Mutating a minibinder against a Haliangium ochraceum phosphatase

The binder covered a surface formed by the edge of a beta sheet, the C-terminal end of the chain and the proline-rich N-terminal tail. This patch, rich in nonpolar side chains and exposed backbone, belonged to the low molecular weight protein-tyrosine phosphatase of Haliangium ochraceum. The structures and the effects of each mutation were inferred from computer predictions, not measured.

Target sequence: MTQPPSPSSSRNGLLFLSEGVSSSSQMAEGLARYIGPAHLAYHSASLITAPLHPLAVKAMREIGVDISEYRVKQIGEVDLGEISTVVKLYKKKRGTPRLPAGILSLSWPVGEPAKAGGDEEELLHTFRRTRDQIRELISRLF

Starting binder: MFDGLWVRKSIKKYQGDPDKFIELIKKDVEKASEEELKTLMAMLVIYAKDPKFFNKVFNYLEAAQ

Folding the sequences together gives this model.
């Protein structure tokens, strides 16, 4: 009884969901808007509240994608009735919200660059690697 | 396994013939991991426009999991 949304449905949202400290879902939203088809609605959300990470903004700006004005949302702020597909950018976690039936779920576990060790230059390199990993995964989808 | 560009073009070409599309992907589906099947399902959600095509192919993919 888990029929996904029909292609004739108005449910055209693709939600990128991350833990939140690294802004990985906001990077993914920016990449998807840059690469993906125009008929989809792209969203990002975080499991926890954290500000948009300045190194995520910097790494994205280096490839011409400006996410500096993105509003960071928790999943509860997203109208899941508009979402056909959720892309989880974290590894399996206990306590994550249960998604409604009919939403397709992909798992693309990527690293958490904000949690990496090192100085700011080393952290930026880690953000670049995560950005590029997400870019590759998104490019395969589209 | 599945190339998004190839899948998108094939859905467009065979949207009127879901049985032919299923035949084209059958060997790759039989070898696919769970995540690859979910990725193909996501591509179907993104690119399939005809509900009859969508339902037939999606049900096939669901049964393959």
């Amino acid at each position: 009884m888990t029929q996904p949304p029909s292609p004739s449905s108005s449910r055209n949202g693709l939600l990128f969901l991350s833990e939140g400290v690294s802004s990985s879902s906001q990077m993914a939203e920016g990449l998807a808007r840059y690469i993906g088809p125009a008929h989809l609605a792209y969203h990002s959300a975080s499991l926890i509240t954290a500000p948009l990470h300045p190194l995520a903004v910097k790494a994205m700006r280096e490839i011409g994608v400006d996410i500096s004005e993105y509003r960071v949302k928790q999943i509860g702020e997203v109208d899941l009735g508009e979402i056909s597909t959720v892309v989880k950018l974290y590894k399996k976690k206990r306590g994550t919200p249960r998604l409604p039936a009919g939403i397709l779920s992909l798992s693309w576990p990527v690293g958490e660059p904000a949690k990496a060790g090192g100085d700011e230059e080393e952290l930026l390199h880690t953000f670049r690697r995560t950005r590029d990993q997400i870019r590759e995964l998104i490019s395969r989808l589209f | 396994m599945f190339d998004g560009l190839w899948v998108r073009k094939s859905i467009k070409k065979y949207q009127g013939d879901p049985d032919k599309f299923i035949e084209l992907i059958k060997k790759d589906v039989e070898k696919a991991s769970e995540e690859e099947l979910k990725t193909l399902m996501a591509m179907l959600v993104i690119y399939a426009k005809d509900p009859k095509f969508f339902n037939k192919v999606f049900n096939y993919l669901e049964a393959a999991q």

The 65-residue binder laid its third helix across the target's strand residues L104 to S107, loop residues H39 and L40, and terminal L141 and F142. Its fourth helix met the target's tail, and its first reached the target's R140. Each variant was built on the working design, the best one up to that point, and compared with it.

The first variant combined M41->K and M43->R in the third helix, where M41 had rested against the target's L104 and M43 against its L141. The pair was predicted to enhance affinity and became the working design. Both contacts survived, and R43 added hydrogen bonds to the backbone of the target's R140 and L141, although the binder's G4 lost its backbone bond to R140. Arginine suits the exposed carbonyls at a helix end, a plausible source of the gain, but the two mutations were not separated.

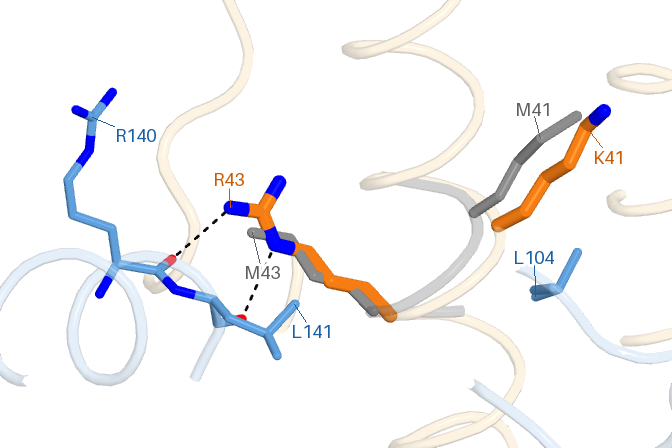
M41->K and M43->R near the target's L104, R140 and L141, with old side chains gray, new ones orange and target residues blue. Dashes in these pictures mark polar contacts in a single prediction; the discussion ignores those that don't recur across predictions.

F58->Y altered a fourth-helix ring that lay against the target's P5 and L104. The variant was predicted to bind about as strongly as the working design, so F58 stayed. Tyrosine touched the target's P4 and P5 instead, apparently trading one nonpolar contact for another.

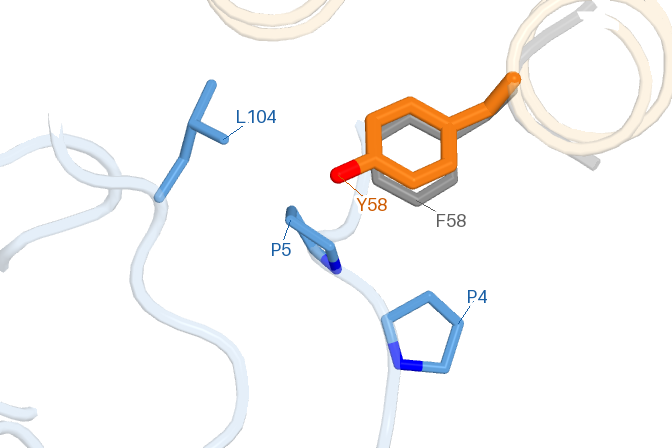
F58->Y beside the target's P4, P5 and L104.

R8->M and I46->S came together. In the first helix, R8 had only grazed the target's F142, whereas I46 in the third nestled among the target's L40, L141 and F142 and hydrogen-bonded through its backbone to S8 and H39. The computed result was a large loss. No reliable binding arrangement emerged. Putting a small polar serine in that hydrophobic cluster was the likelier cause, though R8->M could have contributed.

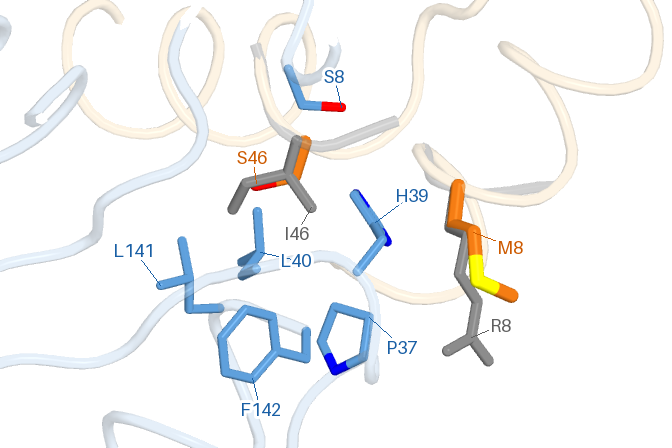
R8->M and I46->S overlaid on the earlier pose, near the target's H39, L40, L141 and F142.

R43->V replaced the arginine that bonded to the backbone of the target's R140 and L141 and leaned on L141. Next to the working design, this variant was expected to bind worse. Valine still touched L141 but could not make the hydrogen bonds, and the binder's A42 and I46 lost contact with the target's L106 and L141, respectively. Nonpolar contact alone seemed insufficient here.

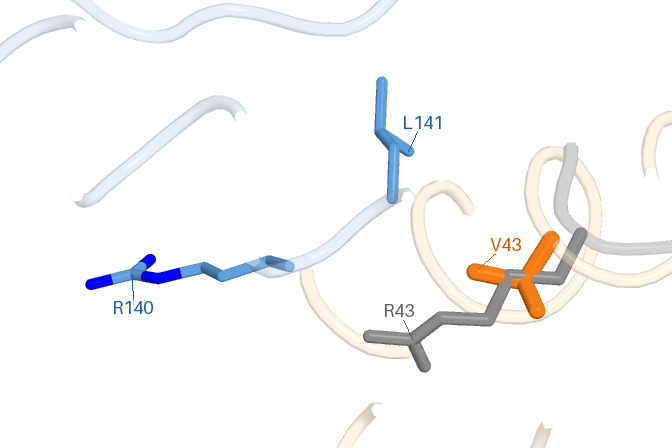
R43->V beside the target's R140 and L141.

A42->E changed a small third-helix residue that sat against the target's L106. Versus the working design, the variant was modelled as by far the weaker binder. It could not be placed on the target with confidence, probably because a carboxylate would have to shed its water against nonpolar strand residues.

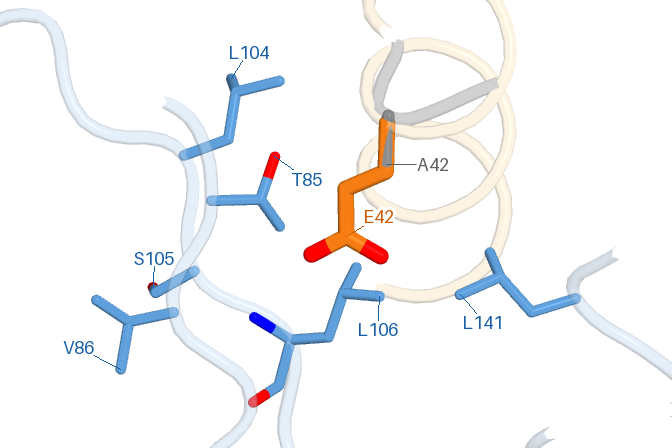
A42->E overlaid on the earlier pose, near the target's T85, L104, L106 and L141.

The next variant paired R43->E, at the arginine bonded to the target's R140 and L141 backbone, with A48->F, at a loop residue that skimmed the target's P7 and S8. These substitutions sharply reduced predicted affinity, leaving no dependable model of the complex. Glutamate cannot donate hydrogen bonds to carbonyls and may have been repelled by the target's nearby C-terminus, but the bulky phenylalanine could also have interfered.

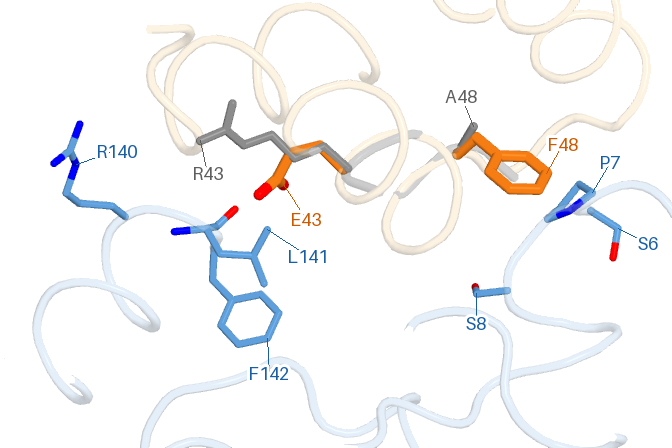
R43->E and A48->F overlaid on the earlier pose, near the target's P7, S8, R140 and L141.

G4->A added a methyl group in the first helix, where glycine had made only slight contact with the target's R140. The variant was predicted to bind more strongly and became the working design. A4 now rested against the target's F142. That added nonpolar contact probably helped, as may alanine's greater preference for a helix.

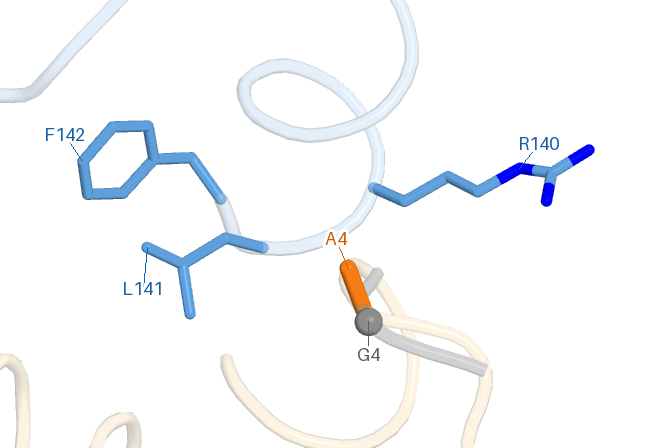
G4->A near the target's R140, L141 and F142.

R43->W put a large aromatic ring in place of the arginine bonded to the target's R140 and L141 backbone. The predicted effect on binding was a heavy loss. Tryptophan touched L141 and kept a bond to its backbone, but the R140 bond disappeared, the binder shifted, and its E35 let go of the target's S107 backbone. The rigid ring seemed unable to reproduce arginine's reach and bonding pattern.

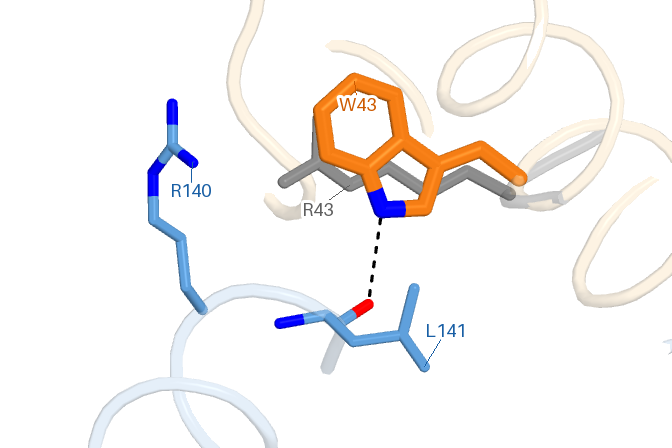
R43->W beside the target's R140 and L141.

K38->E reversed the charge of a third-helix residue that brushed the target's L104, S105 and L106. In the prediction, the variant bound about equally well, and it was not kept. E38 remained peripheral. The binder's E35 lost its bond to the target's S107, while the backbone of its V45 and I46 gained bonds to the target's S8. Charge at this position appeared to matter little.

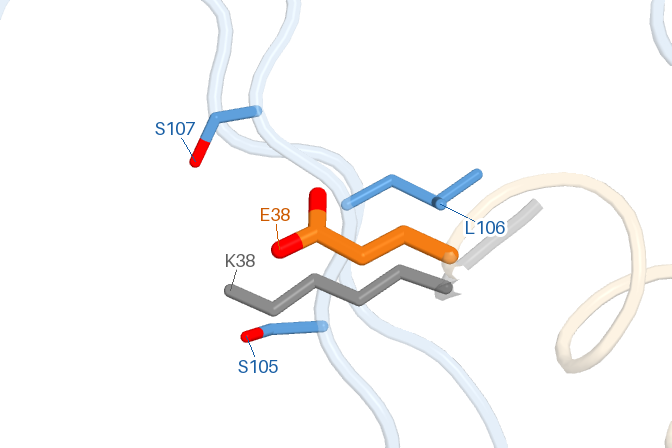
K38->E beside the target's S105, L106 and S107.

A42->V enlarged the alanine lying against the target's L106. This variant was expected to be the stronger binder and became the working design. Valine reached the target's T85 and L104 as well as L106; the binder's R43 settled against the target's L141, while its K41 left L104. A compact, branched hydrocarbon probably filled space that alanine had left open, without the cost of burying glutamate's charge.

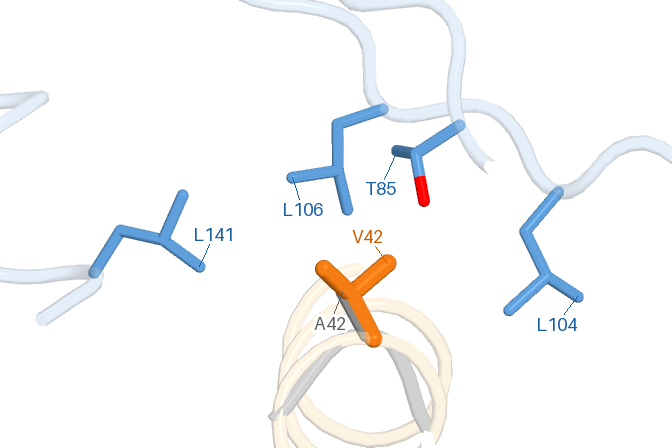
A42->V among the target's T85, L104, L106 and L141.

K38->Q removed the charge from a lysine in loose contact with the target's S105 and L106. The substitution was roughly neutral for predicted affinity, and K38 was retained. Glutamine bonded to the S105 backbone and lay against L106, but the binder's E35 and V45 lost their contacts with the target's S107 and P5, respectively. The gains and losses may have cancelled.

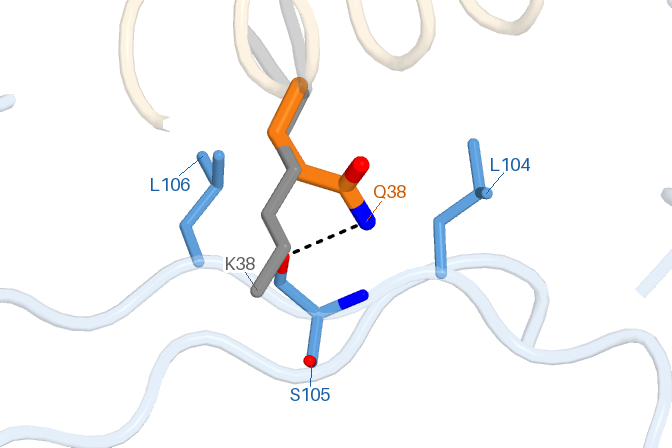
K38->Q beside the target's L104, S105 and L106.

T39->S and K49->L changed residues that made only glancing contacts, third-helix T39 with the target's L106 and L141, and loop residue K49 with its P7. The variant was computed to bind less strongly than the working design. Both replacements stayed just as marginal, and the binder's V42 even gained contact with the target's L141. The contacts did not explain the decline, nor could it be assigned to either mutation.

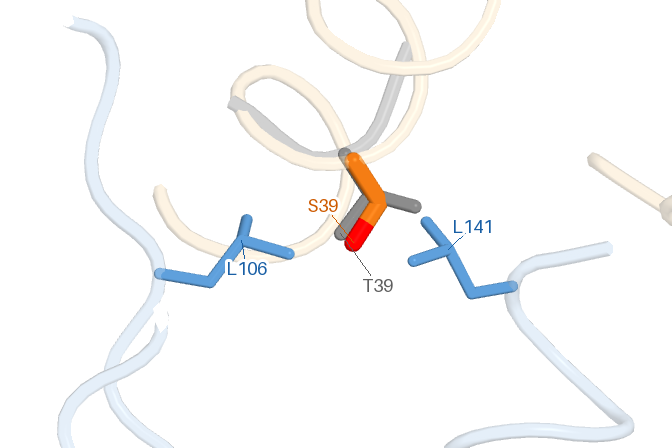
T39->S near the target's L106 and L141.

E35->Q neutralized a residue early in the third helix that touched the target's S107 and hydrogen-bonded to its backbone. The prediction showed essentially no change in binding, so E35 remained. Glutamine kept the hydrogen bond with less surrounding contact, suggesting that the negative charge was unnecessary.

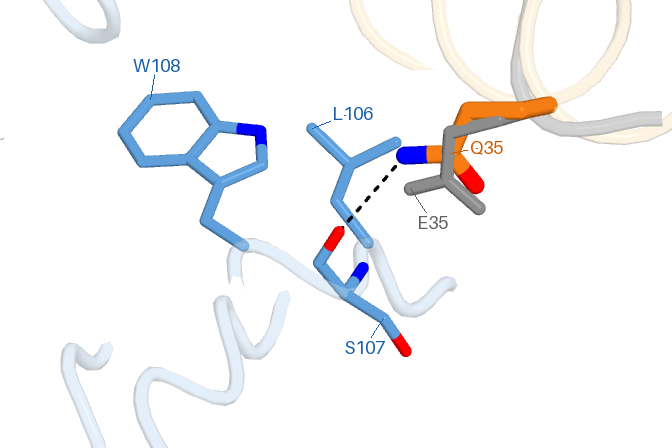
E35->Q near the target's L106, S107 and W108.

T39->N replaced the threonine at the fringe of the target's L106 and L141. Next to the working design, the variant was predicted to bind worse. N39 and the binder's V42 both gained contact with L141, but its E35 and V45 lost their hold on the target's S107 and P5. Similar losses had been tolerated with K38->Q, so they were an incomplete explanation. Threonine's methyl group, absent from both serine and asparagine, may have suited these leucines.

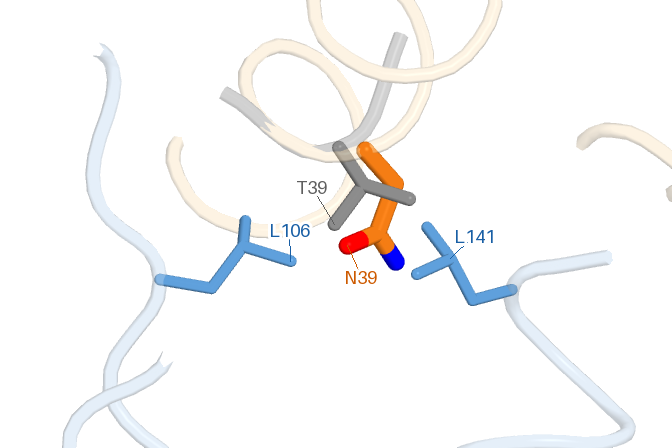
T39->N beside the target's L106 and L141.

V42->L and V45->E were combined in the third helix, where V42 had fitted against the target's T85, L104 and L106, and V45 against its P5. The variant was modelled as much the weaker binder. L42 kept T85 but exchanged the strand leucines for the target's L141, while E45 left P5 and hovered near the target's S84, T85 and L104. The binder's K38 gained strand contacts, but its R43, F54 and F58 lost nonpolar ones. Leucine's extra length, glutamate's charge or both may have unsettled the fit.

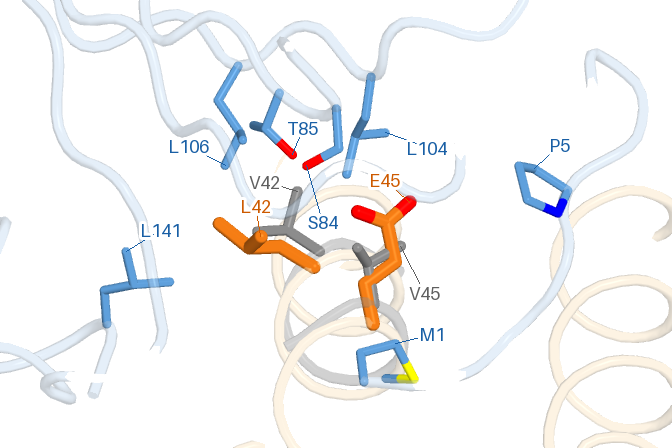
V42->L and V45->E near the target's P5, S84, T85, L104, L106 and L141.

R43->W was also combined with Y47->R at the end of the third helix. R43 had bonded to the target's R140 and L141 backbone, and Y47 to its F142 backbone. Together the substitutions greatly reduced predicted affinity. R47 preserved the F142 bond, but W43 only rested on L141, and the binder's A4 lost contact with F142. New contacts from the binder's K41 and I46 evidently did not compensate. Since R43->W alone had fared badly in an earlier design, it could account for the loss, leaving the effect of Y47->R unresolved.

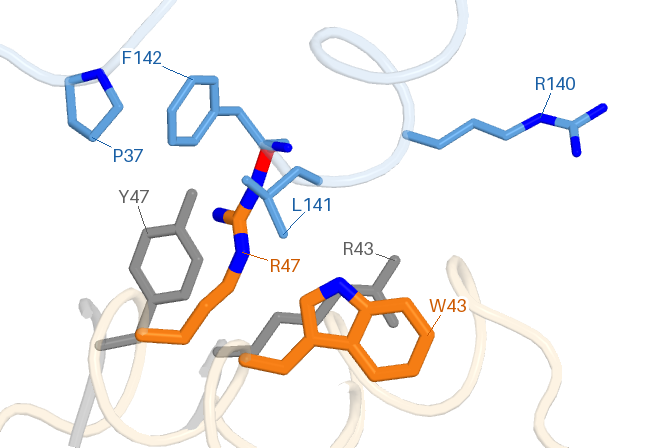
R43->W and Y47->R near the target's P37, R140, L141 and F142.

The best design carried G4->A, M41->K, A42->V and M43->R. It was predicted to bind far better than the starting design, with a confidently modelled interface.

Final binder: MFDALWVRKSIKKYQGDPDKFIELIKKDVEKASEEELKTLKVRLVIYAKDPKFFNKVFNYLEAAQ

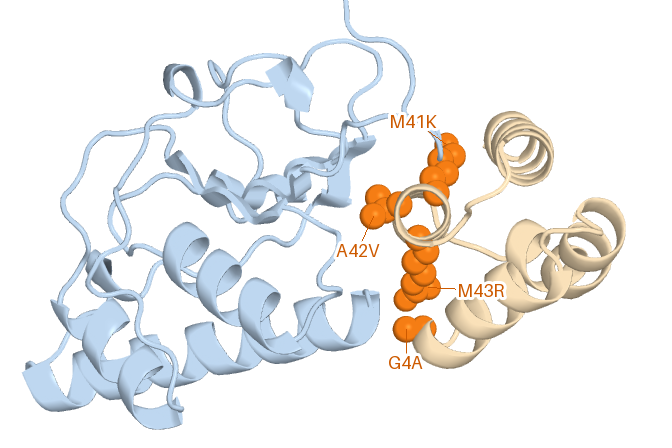
The final complex, with the target pale blue, the binder pale orange and side chains that differ from the start as orange spheres.

Overall, the predictions favored a close nonpolar fit combined with hydrogen bonds to the target's C-terminal backbone. The clearest preferences were valine at binder position 42, against the target's T85, L104 and L106; arginine at 43, bonding to the target's R140 and L141; and alanine over glycine at 4, beside the target's F142. The binder's I46 against the target's L40 and F142, and its V45 against the target's P5, looked worth keeping hydrophobic, although both were changed only in pairs. Its Y47 supplied a further backbone bond, while F54 and F58 covered the target's tail prolines and L104.

Binder positions 35 and 38 tolerated the polar replacements tried, and 58 accepted either phenylalanine or tyrosine, all without predicted gain. The predictions argued against a negative charge at 42, valine or tryptophan at 43, and asparagine in place of threonine at 39. Glutamate at 43 or 45, leucine at 42 and serine at 39 or 46 also warranted caution, having appeared only in unfavorable pairs.